Scientist: The target is a site-specific, adenine-specific DNA methyltransferase, or possibly one domain of it, and the starting design is a helical minibinder of 72 residues.

Target sequence: MLKLDEKKIRKGKPIGLPYQGSKKKISKKIIEIIKQNFGTDKPIYDIFGGGGAITAECILNGLEVHYNDLDKDITNAFERVVSQDREWIKSLIVSRTEFTEIKDKENKTTDDFLKLLINSFGNKKRDYLCSKEISDLKYNLAKEIIEKHDVFSGYKQTETYKRSIEKYKQLERLQQLERLEQLQQLQQLQKLNKIKATNKSYHTFSDVSGAILYLDPLMKEVTKKVILINSIVKSFMTGHLK

Starting binder sequence: MSEFERQFREIAAEAAELGENVYKAFLLQYISFQLELKYGDDGDDDGDDEEKEAEFISEMREALEDVKKELQ

Structure prediction before any mutation:
């Protein structure tokens, strides 16, 4: 049986990019289970890292982690957020017009990817957040709050927010500025030590020994669990030889 | 106990005969799967959990057989 003393789970909020399939809801439990059952002395390979929730949780727990995903767009986005500063994060909120221009670009940068991610409905990078009538209001309000008050998740305490909500109290969707909450989470990623992602097929990790290979259990493309097998075999052989 | 849990317990018992680290690795996959089903942010969680569970069992059985081959 795997041990989990829930009192030892890290108290802070989970962090990661708002990427589809995010593991933020489970990352803290997964990492504590690893710590209590496999120890803290082996590196962890986050093979299908995605938005980096498992990787970030490893770092926040003081664990050595190797961040990998075949999707270079998402790993470049993670590295970009970690490597930049708060002023750059403010640039990620864009207007509907800017969003459309970015969508129409033939060659998109990592910054373009992040702008599509942050400003899209459900973070799907397809449709700009909210209806046309409301989206300009939410964009202008978010930008004004950032410019005047320099806050993200504390936006509801600003006089700028309070006046807008009173003025437009019939517009229920104006009450939530989801993008500011996402910028707050991105800023938490900036507190991590820099980490270099890899973009390798899971098969290439079959030679890794003395490590914990974390595999997404719902990935259909990992049907044979080849990496799990190699990690088990190499860990067993290493222990017996020494 | 559900049929899913029963099937995984069979896999885990075989994994335990191969070694404690093998057992723990399979258990980690099982617990991660359970957490993903319960809390997962996959965008559509009203899918058929029984289908996902059957696929998970099939994948774990394949992995177990491959581990047996590597330990020969």
């Amino acid at each position: 049986m795997l041990k989990l003393d829930e009192k030892k789970i890290r108290k802070g909020k989970p962090i990661g990019l708002p990427y589809q399939g995010s593991k933020k809801k489970i990352s803290k439990k997964i990492i504590e289970i690893i710590k209590q059952n496999f120890g803290t002395d082996k590196p962890i390979y986050d093979i299908f890292g995605g938005g980096g929730a498992i990787t970030a949780e490893c770092i926040l727990n003081g664990l050595e982690v190797h961040y990998n995903d075949l999707d270079k767009d998402i790993t470049n986005a993670f590295e970009r957020v970690v490597s930049q500063d708060r002023e750059w994060i403010k640039s990620l909120i864009v207007s509907r017009t800017e969003f459309t221009e970015i969508k129409d670009k033939e060659n998109k940068t990592t910054d373009d990817f992040l702008k599509l991610l942050i400003n899209s409905f459900g973070n799907k990078k397809r449709d700009y957040l909210c209806s046309k009538e409301i989206s300009d209001l939410k964009y202008n309000l978010a930008k004004e709050i950032i410019e005047k008050h320099d806050v993200f998740s504390g936006y509801k305490q600003t006089e700028t927010y309070k006046r807008s909500i009173e003025k437009y109290k019939q517009l229920e969707r104006l009450q939530q500025l989801e993008r500011l909450e996402q910028l707050q989470q991105l800023q938490q990623l900036q507190k991590l030590n820099k980490i270099k992602a890899t973009n390798k097929s899971y098969h290439t990790f079959s030679d890794v020994s003395g490590a914990i290979l974390y595999l997404d259990p719902l990935m259909k493309e990992v049907t044979k669990k080849v990496i799990l097998i190699n990690s088990i075999v190499k860990s067993f052989m290493t222990g017996h030889l020494k | 106990m559900s049929e899913f849990e029963r099937q995984f317990r069979e896999i885990a018992a075989e994994a335990a005969e191969l070694g404690e680290n093998v057992y723990k690795a399979f258990l980690l996959q099982y617990i991660s799967f359970q957490l993903e089903l319960k809390y997962g942010d996959d965008g559509d969680d009203d899918g058929d959990d029984e289908e996902k569970e059957a696929e998970f069992i099939s994948e774990m059985r394949e992995a177990l057989e491959d581990v047996k081959k590597e330990l020969q």

What is the site like?

Colleague: It combines hydrophobic side chains from the target's helices and loops with several lysines, and the binder meets it with its second and third helices. The structures and binding effects we discuss, however believable, are computed and not measured.

Scientist: The first mutant has L28W and Y39W. Binder Leu28 rests against target Ile34 and Phe38, and binder Tyr39 against target Lys25 and Ile26. What happens?

Colleague: Predicted affinity decreases sharply. The binder cannot be placed with confidence, so crowding by a bulky tryptophan is only a guess.

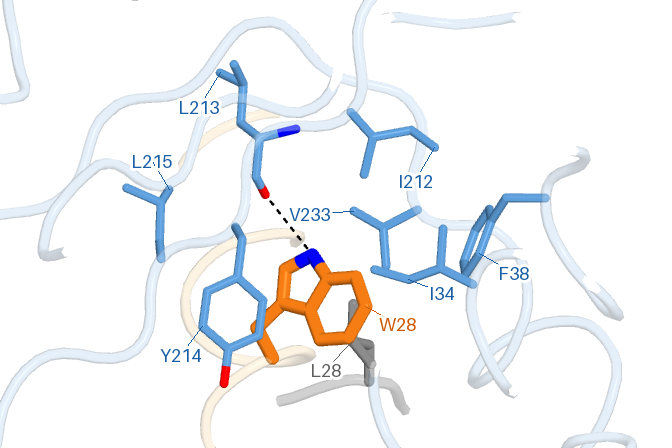
L28W near target Ile34, Phe38 and Tyr214, with the old side chain gray, the new one orange and target residues blue. Each close-up shows one of several predicted models, with close polar atoms joined by dashes; the text counts only contacts that most of the models share.

Scientist: What about Q29D, F33V and E62P? Binder Gln29 hydrogen-bonds to the target's Leu215 backbone, while Phe33 covers target Pro217 and Leu218, and Glu62 grazes target Lys224.

Colleague: This mutant comes out far behind in the prediction. Again no reliable arrangement emerges. Proline tends to break helices and the other replacements are shorter, so any could contribute.

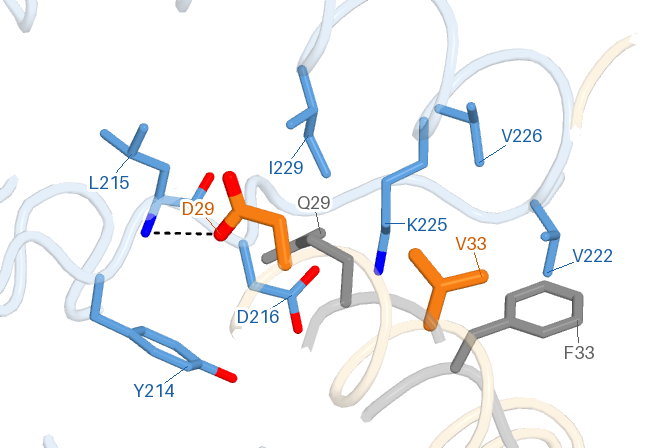
Q29D and F33V near target Tyr214, Leu215 and Asp216.

Scientist: And L18I with F33H? Binder Leu18 only brushes target Phe236, and Phe33 lies on target Pro217 and Leu218.

Colleague: The pair is predicted to be harmful. The binder moves, and neither new residue keeps a lasting contact. Histidine may be too polar for that hydrophobic patch.

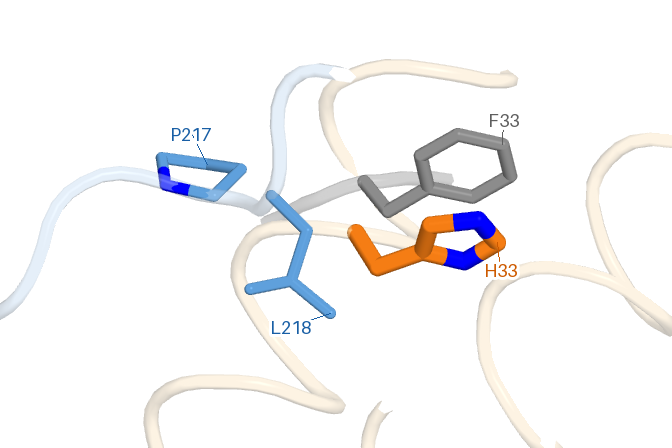
F33H beside target Pro217 and Leu218.

Scientist: Take V22F and F26Y. Binder Val22 sits against target Ile232, which binder Phe26 just reaches.

Colleague: The predicted effect is negative. Neither ring settles on the target, and binder Lys24 loses its hydrogen bond to the target's Asn37 backbone. Extra bulk apparently does not ensure contact.

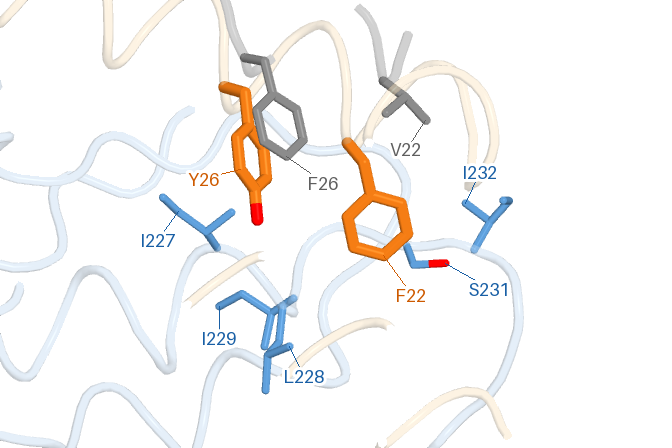
V22F and F26Y near target Leu228, Ile229 and Ile232.

Scientist: Suppose L28W comes with K24W. Binder Leu28 meets target Ile34 and Phe38, while Lys24 touches target Leu2 and Phe38 and bonds to the Asn37 backbone.

Colleague: Predicted affinity decreases. Trp28 reaches target Ile30, Ile34 and Tyr214, and Trp24 target Phe38, Ile212 and Leu213. But the binder shifts, pulling its Leu27 off target Met1 and Leu2, and its Phe33 off target Pro217. Accommodating both rings seems to cost contacts elsewhere.

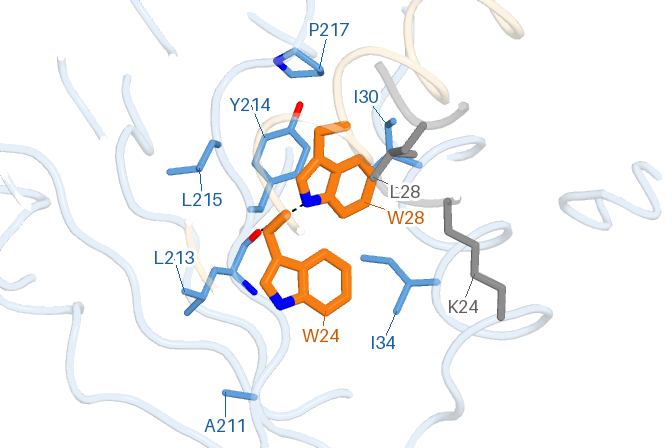
L28W and K24W near target Ile30, Ile34, Leu213 and Tyr214.

Scientist: How do S32T and E55Q fare? Binder Ser32 touches target Pro217, and Glu55 touches target Lys220.

Colleague: They come out behind in the prediction. Thr32 adds target Ile30 and Tyr214, while Gln55 hardly reaches target Lys220. Branching may fit poorly at 32, or losing a negative charge near lysine may matter.

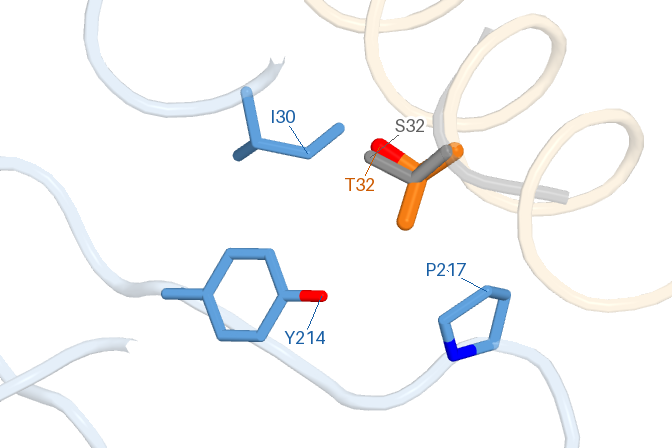
S32T with target Ile30, Tyr214 and Pro217.

Scientist: Consider V22T, E70V and L71I. Binder Val22 contacts target Ile232, Glu70 contacts target Val233, and Leu71 skims target Phe236.

Colleague: Together they are predicted to be harmful. Thr22 moves to target Ser231, Val70 meets target Leu228 and Ile232, and Ile71 grazes target Ser235. Giving up valine's hydrophobic fit at 22 is one possible cause.

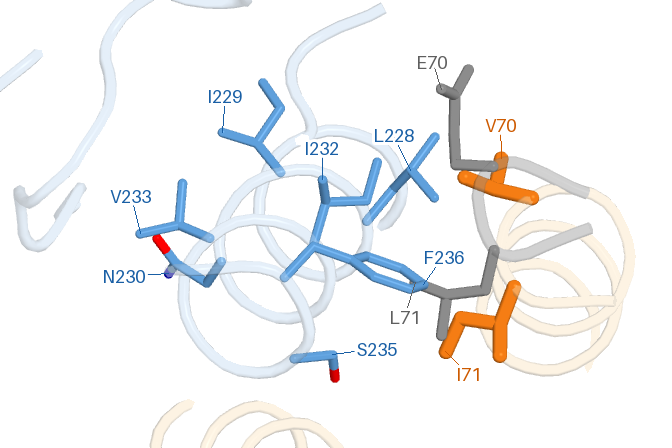
E70V and L71I near target Leu228, Ile232 and Ser235.

Scientist: What of S32V with L71W? Binder Ser32 is against target Pro217, and Leu71 is at the edge of target Phe236.

Colleague: The predicted effect is negative. Val32 adds target Ile30 and Tyr214, and Trp71 finds target Val233 and Met237, though binder Lys24 loses its backbone hydrogen bond. Both branched replacements at 32 belong to losing mutants, hinting that a small residue fits best.

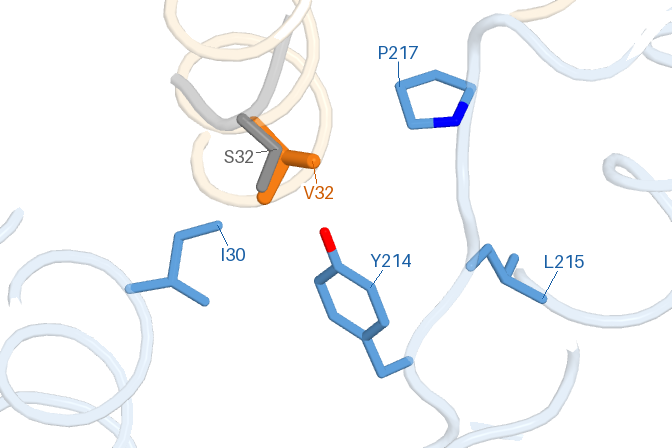
S32V with target Ile30, Tyr214 and Pro217.

Scientist: Now L27E and E36Q. Binder Leu27 touches target Met1 and Leu2. Binder Glu36 lies along target Ile26 and Leu218 and forms a salt bridge with Lys23, close to the like-charged Asp216.

Colleague: Predicted affinity increases, making this the best design so far. Glu27 keeps target Leu2. Gln36 gives up the salt bridge but hydrogen-bonds to target Asp216, and binder Ser32 bonds to target Tyr214. Relief of charge repulsion probably helps, though neither edit is tested alone.

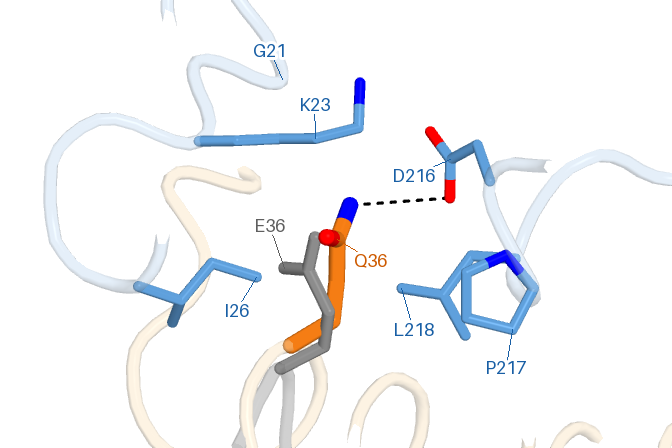
E36Q among target Lys23, Ile26, Asp216 and Leu218.

Scientist: On that design, what do A25I and L28F do? Binder Ala25 touches target Ile232, and Leu28 touches target Ile34 and Phe38.

Colleague: The mutant comes out ahead in the prediction, and both edits carry forward. The binder repositions, with Ile25 still on target Ile232 and Phe28 nestled among target Leu2, Ile30, Ile33, Ile34, Phe38 and Tyr214. Phenylalanine seems to fill this hydrophobic pocket without tryptophan's excess bulk.

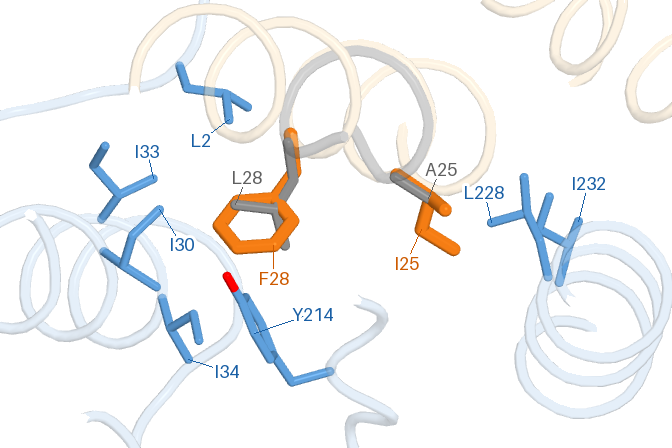
L28F and A25I with target Ile30, Ile34, Tyr214 and Ile232.

Scientist: Then N21S, K24R and Q29L? Binder Asn21 brushes target Ser235, Lys24 rests on target Leu2 and Phe38, and Gln29 lightly meets target Leu215, Pro217 and Leu228.

Colleague: They come out behind the best design so far in the prediction. The binder shifts, Ser21 has no stable partner, Arg24 keeps lysine's neighbours, and Leu29 only grazes target Pro217. These contacts leave the loss unexplained.

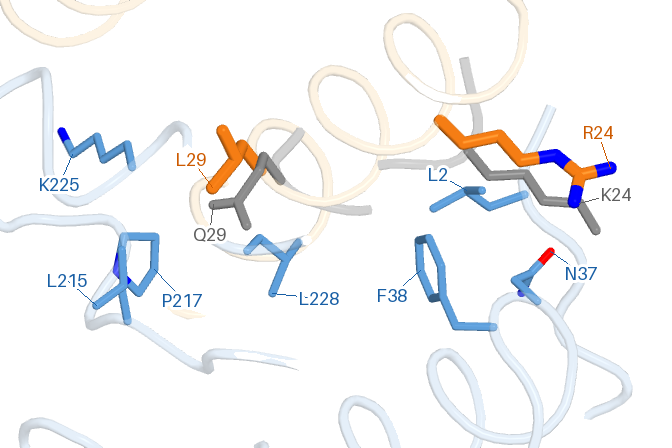
K24R and Q29L near target Leu2, Phe38 and Pro217.

Scientist: And V22Y with E27F? Binder Val22 now touches target Ile232 and Phe236, and Glu27 touches target Leu2.

Colleague: The predicted effect is strongly negative. The binder is displaced, with Tyr22 on target Val233 and Met237, and Phe27 on target Met1 and Leu2. Like phenylalanine and threonine before it, tyrosine at 22 loses target Ile232, suggesting that valine's compact, nonpolar shape suits the spot.

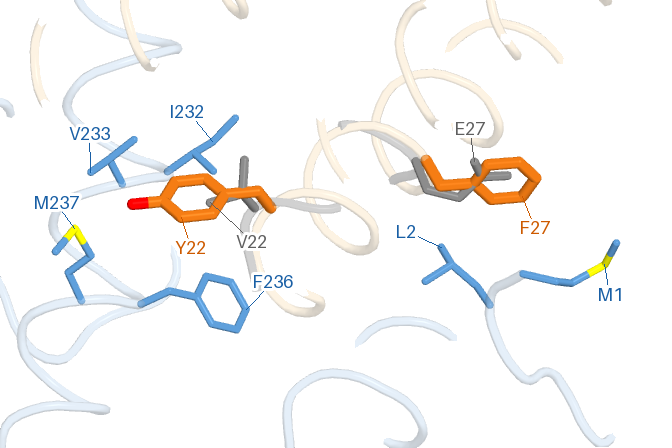
V22Y and E27F with target Met1, Leu2, Val233 and Met237.

Scientist: What about R9M and I25L? Binder Arg9 has no regular contact with the target, and Ile25 leans on target Ile232.

Colleague: Predicted affinity decreases. Met9 stays clear of the target, while Leu25 adds target Phe38 and Leu228. Binder Tyr23 loses its hydrogen bond to the target's Met1 backbone, which may offset that extra packing.

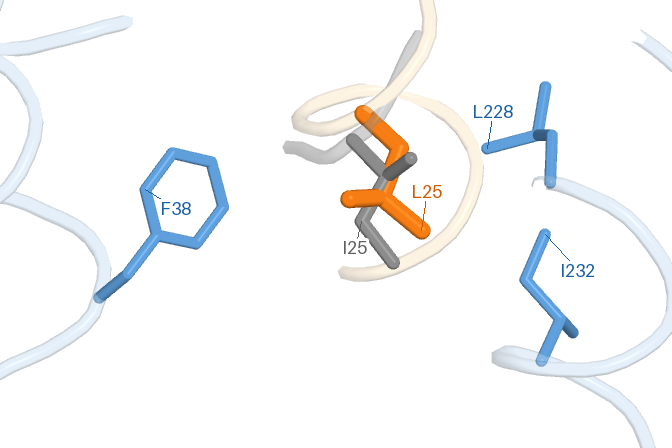
I25L with target Phe38, Leu228 and Ile232.

Scientist: Try F33M and Y39W. Binder Phe33 covers target Pro217 and Leu218, and Tyr39 meets target Lys25 and Ile26.

Colleague: The pair is predicted to be harmless but brings no clear gain, so it is not kept. Both replacements retain those partners, perhaps because they remain large and hydrophobic. That points toward L28W as the first mutant's problem, although the background differs.

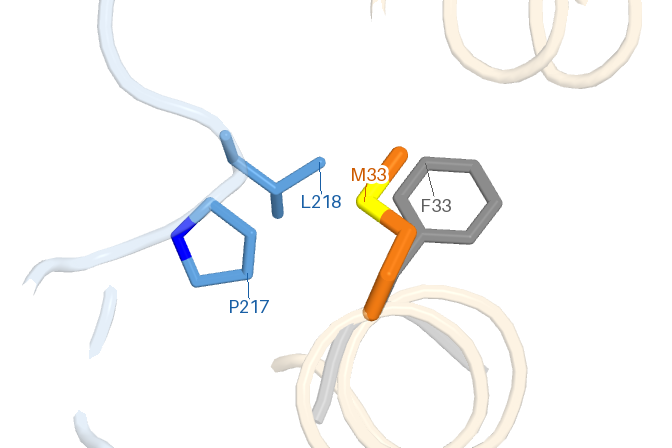
F33M against target Pro217 and Leu218.

Scientist: How about I31T, E59S and D66L? Binder Ile31 touches target Leu2, Glu59 skims the target from Met219 to Lys225, including Glu221, and Asp66 touches target Ile229.

Colleague: The combination is predicted to be helpful and becomes the best design so far. The binder resettles, and Thr31 only brushes target Leu2 and Ile33. Ser59 meets target Val222 and hydrogen-bonds to Lys225, while Leu66 lies against target Val226 and Asn230. Replacing acids with a small polar residue and a hydrophobic one may seat the third helix better, but the credit cannot be divided.

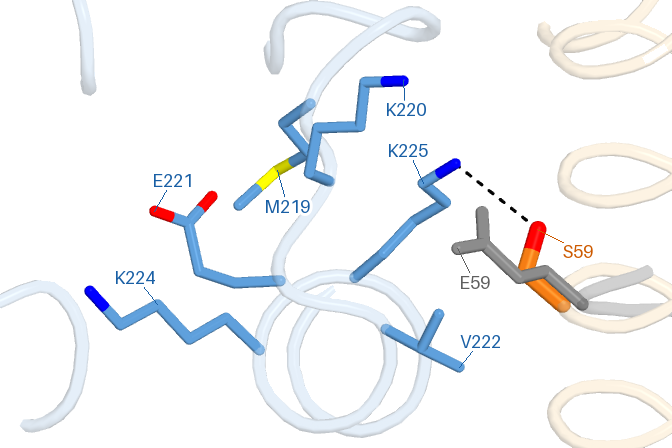
E59S near target Glu221, Val222 and Lys225.

Scientist: From there, what do N21S, F28L and S59R give? Binder Asn21 grazes target Phe236, Phe28 occupies the pocket around target Ile30 and Tyr214, and Ser59 touches target Val222 and bonds to Lys225.

Colleague: The mutant falls behind in the prediction. Ser21 contacts target Phe236, but Leu28 loses target Ile30, Ile33 and Tyr214. Arg59 trades serine's partners for a hydrogen bond to the target's Pro217 backbone. An underfilled pocket and a positive charge near target lysines are both plausible causes.

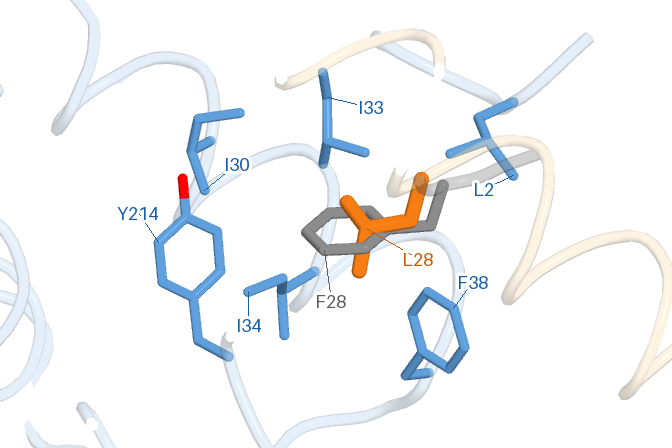
F28L among target Leu2, Ile30, Ile34, Phe38 and Tyr214.

Scientist: And F28V with L66H? Binder Phe28 sits in that same pocket, and Leu66 against target Val226 and Asn230.

Colleague: The predicted effect is negative. His66 keeps leucine's partners, but Val28 reaches only target Leu2 and Phe38, and some third-helix contacts disappear. Once more, a smaller side chain probably leaves the pocket partly empty.

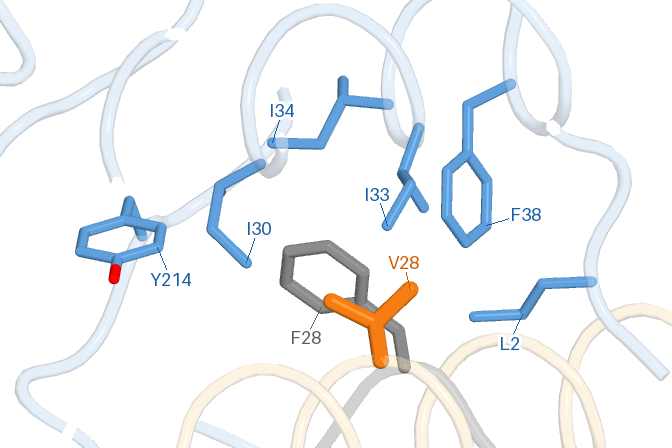
F28V among target Leu2, Ile30, Ile34, Phe38 and Tyr214.

Scientist: Which design is best overall?

Colleague: The one carrying A25I, L27E, L28F, I31T, E36Q, E59S and D66L. It comes out far ahead of the start in the prediction, with a confidently modelled interface.

Final binder sequence: MSEFERQFREIAAEAAELGENVYKIFEFQYTSFQLQLKYGDDGDDDGDDEEKEAEFISSMREALELVKKELQ

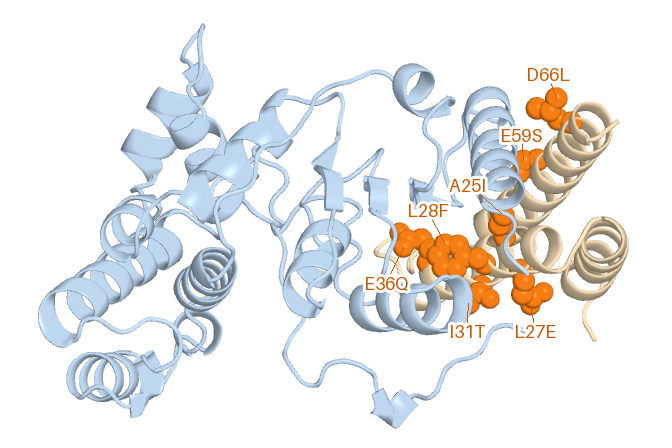
The final complex, with the target pale blue, the binder pale orange and side chains that differ from the start as orange spheres.

Scientist: So what does this target want from a binder?

Colleague: The predictions favor a hydrophobic core on the binder's second helix. Phe28 fills the pocket lined by target Ile30, Ile34, Phe38 and Tyr214, Ile25 meets target Ile232, and phenylalanine or methionine at 33 covers target Pro217 and Leu218. Around that core they favor compact valine at 22, serine at 32 bonding to target Tyr214, and neutral glutamine at 36 near target Asp216. On the third helix, they favor small, polar Ser59 by target Lys225 and hydrophobic Leu66 by target Val226.

They weigh against tryptophan or smaller side chains at 28, aromatic rings at 22, branching at 32, valine or histidine at 33, and probably proline within a helix. Because the edits come in groups, each preference is an inference, and extra contacts alone often fail to raise predicted affinity.